Dihydroneopterin aldolase from Haemophilus influenzae is an enzyme of folate biosynthesis. The site examined here was mostly helical, with aromatic and aliphatic side chains lying among charged ones.

Target sequence: MDRVFIEELTVFAQIGVYDWEQQIKQKLVFDLEMAWDCKQAAETDDVVYCLNYAEVSQAIIDYVESKPFLLIERVAYEVADLLESRYQLQGLKIKLSKPKAVAQARNVGVLIVRGCLK

Starting antibody Fv: VH: EVQLVQSGAEVKKPGESLKISCKGSGYTSNKYFVGWVRQMPGKGLEWMGDIELKGSLLTYSEKFKVQVTISADKSISTAYLQWSSLKASDTAMYYCARPGPAGNGLAGNALAYWGQGTLVTVSS VL: DIVMTQTPLSLSVTPGQPASISCRSSQSLLDDLGLNNLHWYLQKPGQSPQLLIYKASYRLSGVPDRFSGSGSGTDFTLKISRVEAEDVGVYYCSQGGFIKPTFGQGTKVEIK

Predicted structure:
Amino acid sequence: MDRVFIEELTVFAQIGVYDWEQQIKQKLVFDLEMAWDCKQAAETDDVVYCLNYAEVSQAIIDYVESKPFLLIERVAYEVADLLESRYQLQGLKIKLSKPKAVAQARNVGVLIVRGCLK
Amino acid sequence: EVQLVQSGAEVKKPGESLKISCKGSGYTSNKYFVGWVRQMPGKGLEWMGDIELKGSLLTYSEKFKVQVTISADKSISTAYLQWSSLKASDTAMYYCARPGPAGNGLAGNALAYWGQGTLVTVSS
Amino acid sequence: DIVMTQTPLSLSVTPGQPASISCRSSQSLLDDLGLNNLHWYLQKPGQSPQLLIYKASYRLSGVPDRFSGSGSGTDFTLKISRVEAEDVGVYYCSQGGFIKPTFGQGTKVEIK
Repeated sequence: MDRVFIEELTVFAQIGVYDWEQQIKQKLVFDLEMAWDCKQAAETDDVVYCLNYAEVSQAIIDYVESKPFLLIERVAYEVADLLESRYQLQGLKIKLSKPKAVAQARNVGVLIVRGCLK
Repeated sequence: EVQLVQSGAEVKKPGESLKISCKGSGYTSNKYFVGWVRQMPGKGLEWMGDIELKGSLLTYSEKFKVQVTISADKSISTAYLQWSSLKASDTAMYYCARPGPAGNGLAGNALAYWGQGTLVTVSS
Repeated sequence: DIVMTQTPLSLSVTPGQPASISCRSSQSLLDDLGLNNLHWYLQKPGQSPQLLIYKASYRLSGVPDRFSGSGSGTDFTLKISRVEAEDVGVYYCSQGGFIKPTFGQGTKVEIK
């Protein structure tokens, strides 16, 4: 299955279980793969047949930055639901990272997989 | 083929409750949004809110947030619009609508499918 | 909220003559892929709205080619090259698709 991907999409969110975390914005990084048949876009060379990754990126930023969250698992699941429903995706993978959450680790995060990309 | 079928016209008095429905058919999953649009007599179109039928993603226009309740029953592919206490100013045509499939060049943005409308009349 | 402003609000057209409807948005609808998030609907008398043009200039399948959309950014135009009796109704522009769309006031098109 062809895939459209977005790498290192950065948002700044209210995220975390501690009160001090809810007083600041913290960096979250998304890496996405979305199942998408690219054939029609390739045959027509017309951008209207693309999965519109500009819209996808903005939708993620707007949603995540619009409200506080406690858990990155919740963020990842809600973003997956949002994208599946808006674009009727048959499958997607989301890696959501909270860099610097653990001083001894380069990165920590969750990887969720939906639909045909399982 | 995708269809949105709304419940029939309603004649009500101020203070009464009402719940109208929009049933979808012709698609393979409940992974979609359904939006509600009001059209007051002789006026234009106003978006009221939308709901994702699979889960709890629900967005209201600020204008309508306290006036109506939007809900869904995913087991029968039905969205609802509900008033707890109708006012005469709620007299309007109410449409449900949803986007076309992403693979048809609509990219999930434009409202390609519309219900037939439900006329709600609230008068003393 | 993005405000959509249509002109004119009413238009009387002799059959077979062209018609033009303008739509202006309060902010740019152009995205990073070069698509404008602007759509045109027609509501014929007694009917539900129907989609005609999406992304400013793309006709939905089955829409006659006498309808064309153009424009970019904040200024958009719907043109009907030769108005027919079946084209009577109210035309709406909108932004935002199905999530938080805002609509223009509508342009009523009549045959005179």

Antibody residues are marked HC (heavy chain) or LC (light chain) and numbered sequentially along each chain; unmarked residues belong to the target. The site included Trp36 and parts of the stretches from Asp46 to Tyr63 and Glu78 to Gln88. All structures were computer models, and binding effects were predicted from them rather than measured.

The first variant put tyrosine in place of HC Gly103, tryptophan in place of both LC Leu33 and LC Phe98, and histidine in place of LC Tyr58. The glycine had grazed Trp36 and Gln40, the leucine had touched Val47, Asn52 and Tyr53, the phenylalanine Arg86, and the tyrosine Asp46 and Val48. The predicted binding outcome against the starting design was a loss. Both tryptophans reached more of the target, but LC Lys55 lost its salt bridge to Glu55. The added bulk may have disturbed the surrounding fit, and the start remained the current lead.

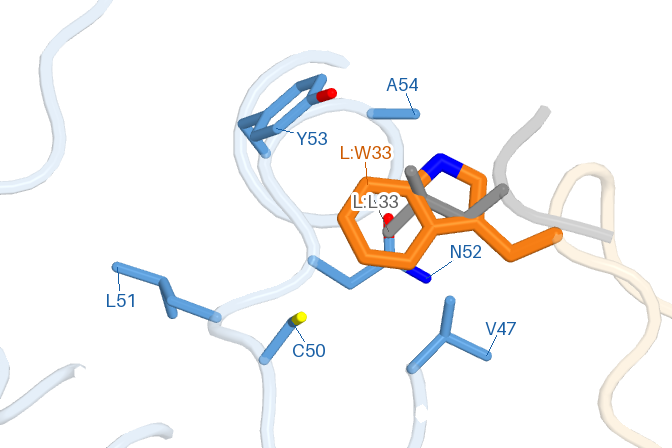
Tryptophan (orange) in place of LC Leu33 (gray), with target residues including Val47, Asn52 and Tyr53 in blue. Throughout, dashed lines are the polar contacts of just the one model drawn; some don't hold up in repeat predictions, and the text doesn't count them.

Next came tyrosine in place of HC Phe33, which lay against Leu82, Ser85 and Arg86, and aspartate in place of LC Ile99, which had no stable contact. Predicted engagement of the target persisted essentially unchanged, and neither edit was kept. The tyrosine let go of Leu82, and the aspartate sat near the like-charged Asp62. New HC backbone hydrogen bonds to Gln88 may have offset these costs.

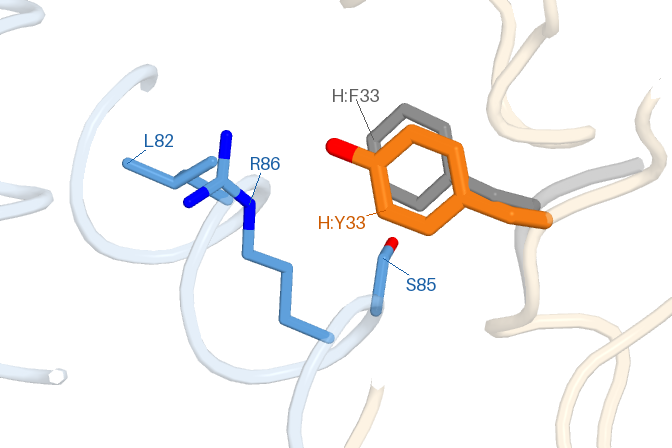
Tyrosine in place of HC Phe33, beside target Leu82, Ser85 and Arg86.

Another variant carried tyrosine in place of HC Arg98, threonine in place of HC Pro101, lysine in place of HC Asn109 and leucine in place of LC Asp31. The arginine and proline had brushed Gln88 and the asparagine Glu55, while the aspartate had hydrogen-bonded to Asn52. These edits left a far weaker predicted binder and were dropped. The complex could not be modelled reliably, so no contacts explained the result.

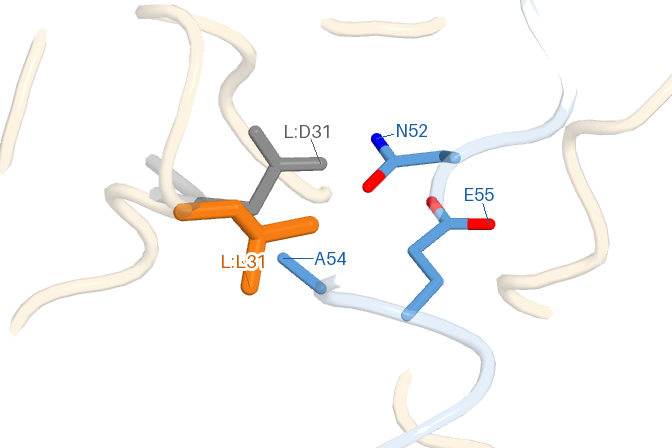
Leucine in place of LC Asp31, with target Asn52, Ala54 and Glu55.

Isoleucine in place of HC Glu52, a hydrogen-bond partner of Ser85, was paired with histidine in place of LC Phe98, which rested on Arg86. The model indicated a stronger interface, and this became the current lead. The isoleucine lay against Asp81 and Ser85, the histidine met Gln58, and both the histidine and the LC Ile99 backbone hydrogen-bonded to Asp62. Either the new bonds or the removal of a negative charge near Asp81 could have helped.

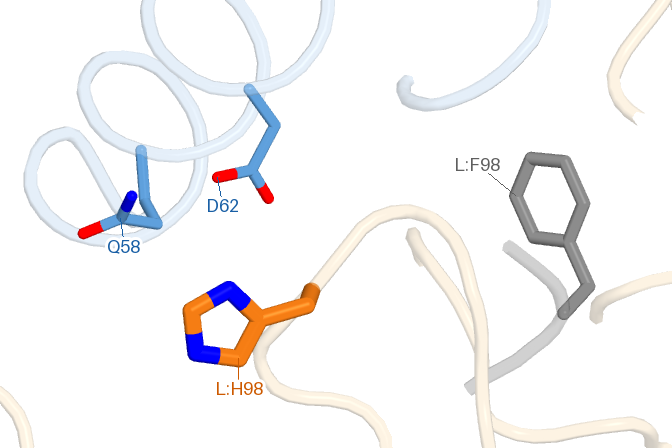
Histidine in place of LC Phe98, with target Gln58 and Asp62 and the earlier binder overlaid on the new pose.

The next edits were proline in place of both HC Leu106 and HC Gly108, isoleucine in place of LC Leu33, and arginine in place of LC Gly97. HC Leu106 had no regular partner, HC Gly108 shared a backbone hydrogen bond with Arg86, LC Leu33 touched Asn52 and Tyr53, and LC Gly97 skimmed Gln58. The computed outcome was a gain, and all four joined the current lead. HC Pro108 now pressed against Arg86 and Tyr87, while contacts at the other edited positions stayed the same. Proline restricts backbone motion, so a stiffer HC CDR3 loop may have contributed.

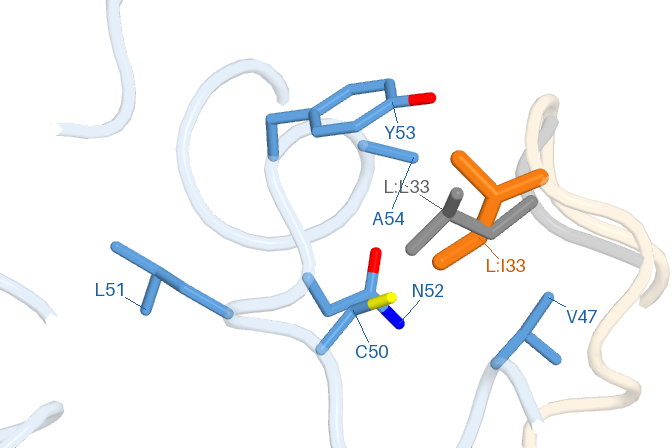
Isoleucine in place of LC Leu33, with target Val47, Asn52 and Tyr53.

Valine in place of LC Leu35, which touched Val47, came with leucine in place of LC Ile99, which sat among Ala59, Asp62, Tyr63 and Arg86. Modelled engagement waned, and the current lead stood. The valine still reached Val47, but the leucine missed Ala59, and HC Lys54 and HC Leu57 lost their packing against Asp81. Small changes of shape may have loosened the fit across both chains.

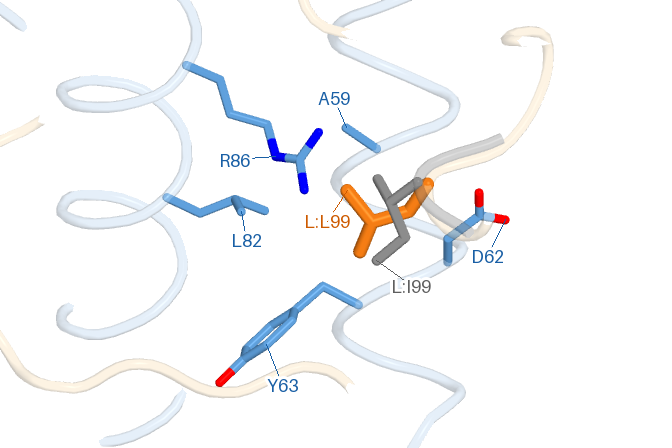
Leucine in place of LC Ile99, with target Ala59, Asp62, Tyr63 and Arg86.

A further variant had threonine in place of HC Ile52, tyrosine in place of LC Lys55 and phenylalanine in place of LC Ile99. In the current lead, HC Ile52 touched Leu82 and Ser85, the lysine formed a salt bridge with Glu55, and LC Ile99 occupied its patch around Asp62. The edits left a stronger predicted binder and were all carried forward. The phenylalanine lay against Glu55, Arg86 and Tyr87, and the tyrosine against Val48. The threonine only grazed Ser85, while HC Phe33 gained packing on Leu82 and Ser85. An aromatic ring plausibly suited the flat faces of Arg86 and Tyr87, and the smaller threonine may have given HC Phe33 room.

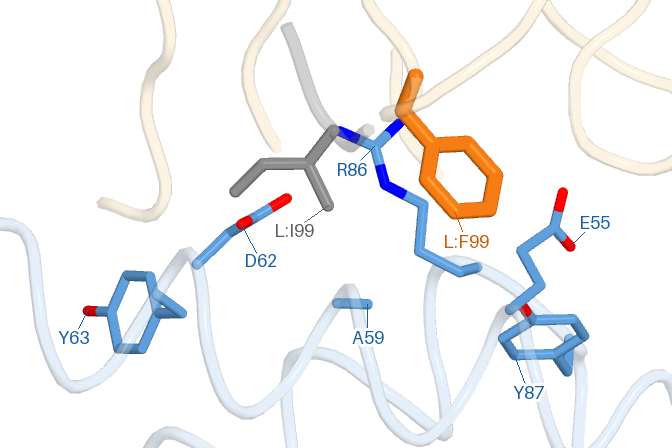
Phenylalanine in place of LC Ile99, with target Glu55, Asp62, Arg86 and Tyr87.

Isoleucine in place of HC Thr52, at the edge of Ser85, was then combined with leucine in place of LC Phe99, the partner of Glu55, Arg86 and Tyr87. In the model the interface weakened greatly, and both edits were discarded. The leucine took up the Asp62 patch, the isoleucine met Asp81 and Ser85, and HC Phe33 lost Leu82 and Ser85. This fitted both proposed explanations without separating them.

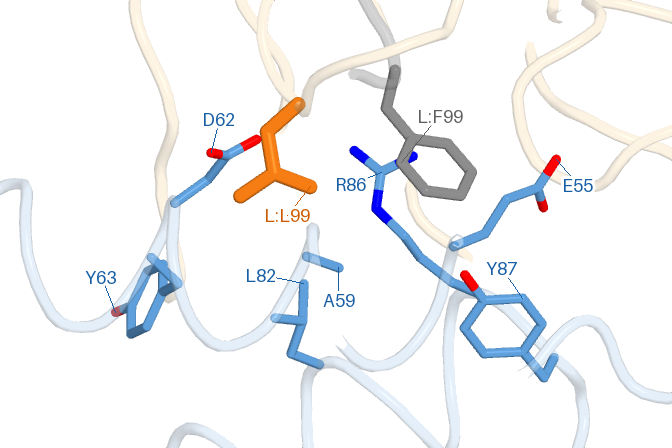
Leucine in place of LC Phe99, with target Glu55, Asp62, Arg86 and Tyr87.

The following variant put tyrosine in place of HC Lys54, asparagine in place of both HC Pro101 and LC Asp31, and lysine in place of LC His98. The outgoing residues had, respectively, formed a salt bridge with Asp81, brushed Gln88, hydrogen-bonded to Asn52 and hydrogen-bonded to Asp62. Against the current lead, the predicted outcome was a loss, and none was kept. The tyrosine hydrogen-bonded to Ser85 and the Asp81 backbone, and LC Lys98 paired with Asp62, but neither asparagine made firm contact. The new bonds perhaps failed to repay the lost Asp81 salt bridge and Asn52 hydrogen bond.

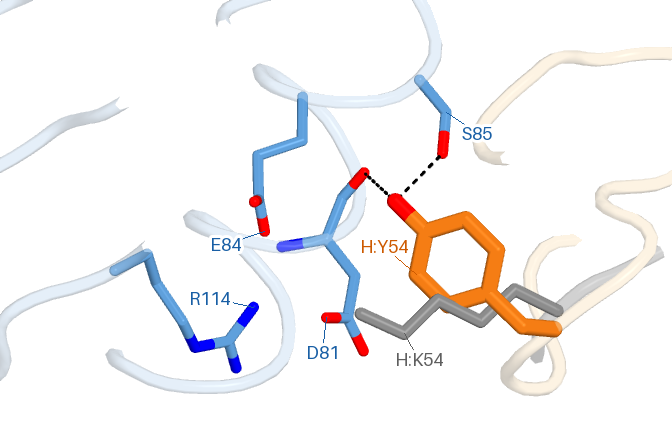
Tyrosine in place of HC Lys54, with target Asp81, Glu84, Ser85 and Arg114.

Lysine in place of HC Gly105, which had no lasting contact, was tried with valine in place of LC Leu35, on Val47, and leucine in place of LC Phe99, on Glu55, Arg86 and Tyr87. Predicted engagement fell, leaving the current lead unchanged. The lysine reached Trp36 and hydrogen-bonded to the backbones of Val48 and Cys50. However, the antibody shifted, the leucine missed Tyr87, and HC Lys54 lost its Asp81 salt bridge, which together may have outweighed those additions.

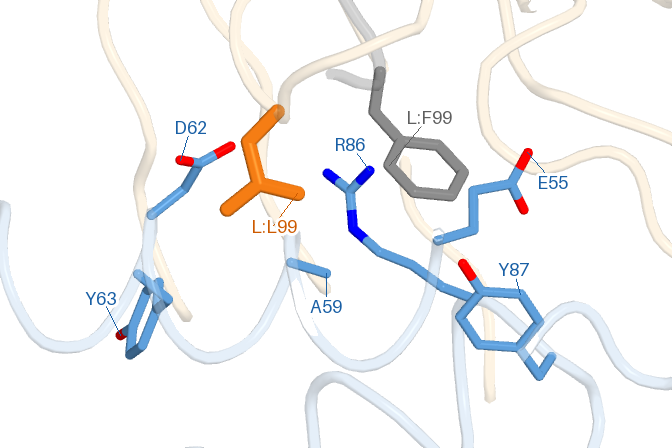
Leucine in place of LC Phe99, with target Glu55, Tyr63, Arg86 and Tyr87.

Another pairing was isoleucine in place of HC Thr52, which skimmed Ser85, and lysine in place of the unengaged HC Gly105. It left a weaker predicted binder and was set aside. The isoleucine again met Asp81 and Ser85, the lysine lay on Val48 and Tyr49, and HC Lys31 lost its backbone bond to Gln88. Isoleucine had accompanied a gain when it replaced glutamate, but threonine may have suited this position better still.

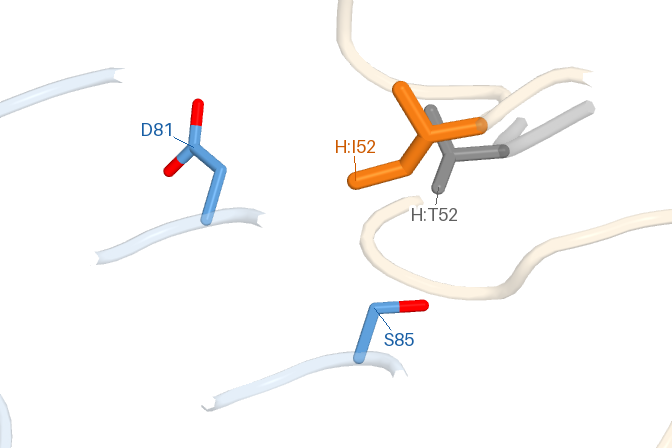
Isoleucine in place of HC Thr52, beside target Asp81 and Ser85.

Then came glutamine in place of HC Ala102, leucine in place of both LC Ile33 and LC Phe99, and valine in place of LC Leu35. The alanine had contacted Trp36, Tyr87 and Gln88; the isoleucine Asn52 and Tyr53; the phenylalanine Glu55, Arg86 and Tyr87; and LC Leu35 Val47. The modelled interface weakened, and the current lead held. The glutamine hydrogen-bonded to the Arg86 and Tyr87 backbones, and LC Leu33 added Val47, but LC Leu99 again settled near Asp62. Losing the ring or shortening LC Leu35 could have been the cost.

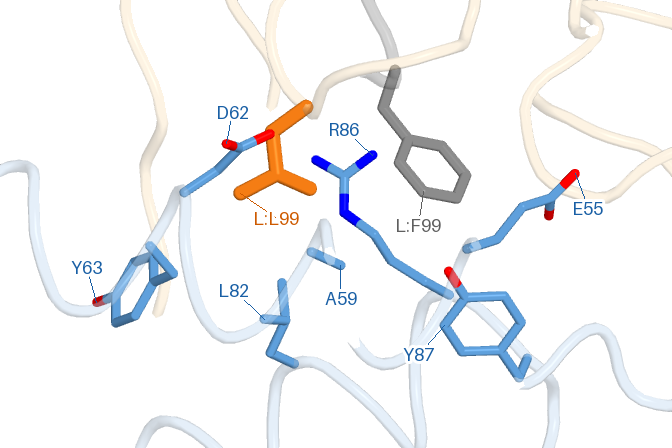
Leucine in place of LC Phe99, with target Asp62, Leu82, Arg86 and Tyr87.

Leucine in place of HC Pro101, which brushed Gln88, accompanied lysine in place of HC Gly105, which had no steady partner. The predicted outcome was a wash, and neither was adopted. The leucine made no stable contact, the lysine touched Trp36, and HC Ala102 lost Trp36, Tyr87 and Gln88. Those alanine contacts therefore seemed replaceable, and the lysine looked a less likely cause of the earlier losses than its companion edits.

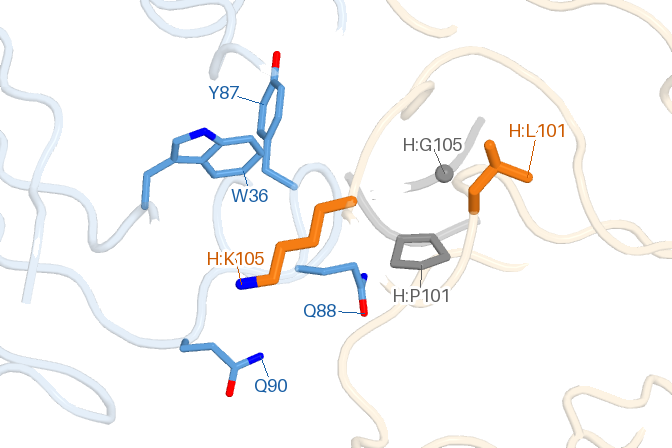
Lysine in place of HC Gly105 and leucine in place of HC Pro101, with target Trp36, Tyr87 and Gln88 and the earlier binder overlaid on the new pose.

Isoleucine in place of HC Val34, which made no regular contact, was tried with lysine in place of LC Tyr55, which rested on Val48. Computed engagement stayed about the same, and the current lead was retained. The lysine only grazed Val48, and LC Phe99 lost Tyr87. Neither LC Tyr55 nor that particular ring contact appeared essential.

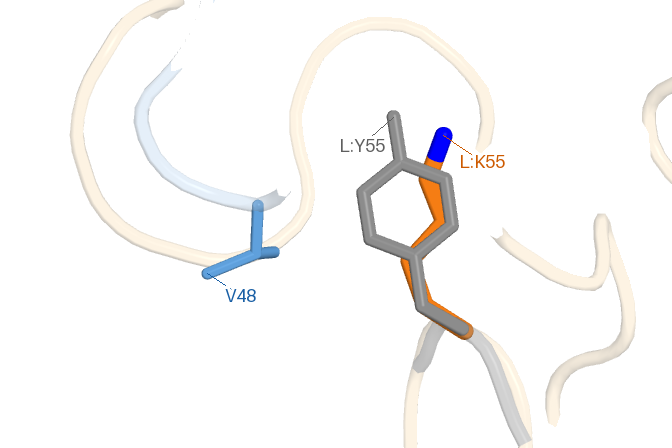
Lysine in place of LC Tyr55, beside target Val48.

One variant combined arginine in place of HC Thr52, isoleucine in place of both HC Pro108 and LC Leu35, and tyrosine in place of LC Ile33. The threonine had skimmed Ser85, the proline had touched Tyr87, the leucine Val47, and LC Ile33 Asn52 and Tyr53. The edits left a far weaker predicted binder and were rejected. The arginine bonded to Ser85 and the Asp81 backbone, and the tyrosine spread onto Val47, Cys50 and Leu51, but HC Lys54 lost its Asp81 salt bridge. Crowding or a more flexible HC CDR3 may have been responsible.

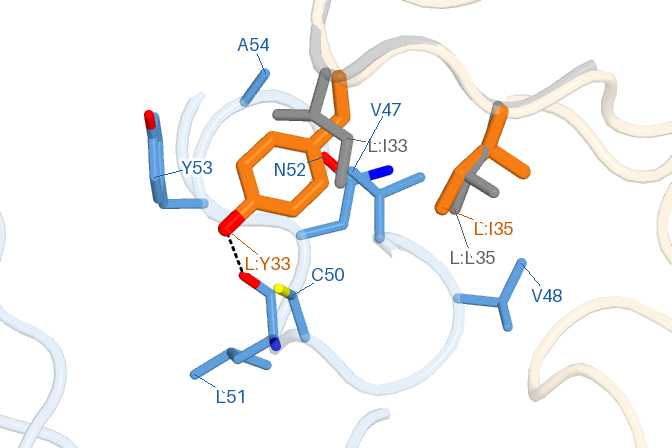
Tyrosine in place of LC Ile33 and isoleucine in place of LC Leu35, with target Val47, Val48, Leu51, Asn52 and Tyr53.

The best design overall carried HC Thr52, HC Pro106, HC Pro108, LC Ile33, LC Tyr55, LC Arg97, LC His98 and LC Phe99. It was predicted to bind far better than the start, and its interface was modelled with confidence.

Final design: VH: EVQLVQSGAEVKKPGESLKISCKGSGYTSNKYFVGWVRQMPGKGLEWMGDITLKGSLLTYSEKFKVQVTISADKSISTAYLQWSSLKASDTAMYYCARPGPAGNGPAPNALAYWGQGTLVTVSS VL: DIVMTQTPLSLSVTPGQPASISCRSSQSLLDDIGLNNLHWYLQKPGQSPQLLIYYASYRLSGVPDRFSGSGSGTDFTLKISRVEAEDVGVYYCSQGRHFKPTFGQGTKVEIK

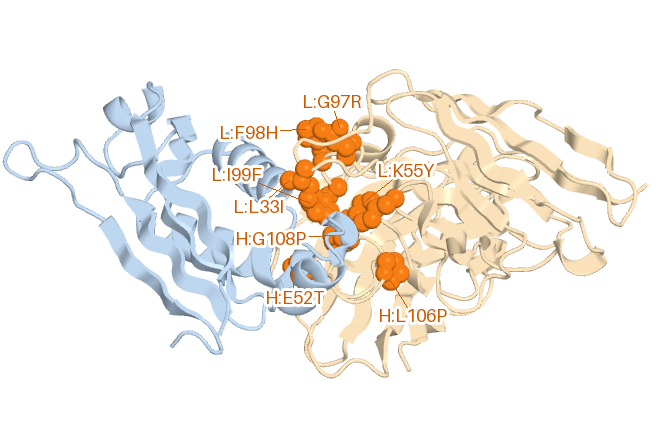
The final complex, with the target pale blue, the binder pale orange and side chains that differ from the start as orange spheres.

Because edits always came in groups, the preferences at single positions remained inferences. Around Arg86 and Tyr87, the predictions favored an aromatic ring at LC 99 and proline at HC 108, with HC Asp50 countering the arginine's charge. Along Asp81 to Ser85, they favored a small, neutral side chain at HC 52, hydrophobic packing from HC Phe33 and HC Leu57, and salt bridges from HC Lys31 to Glu84 and HC Lys54 to Asp81. Elsewhere they favored hydrogen bonds from LC His98 to Asp62, LC Asp31 to Asn52 and LC Tyr58 to Asp46, with medium aliphatic side chains at LC 33 and LC 35. They weighed against combinations containing large aromatics at LC 33, valine at LC 35, leucine at LC 99 or arginine at HC 52, even where these added contacts.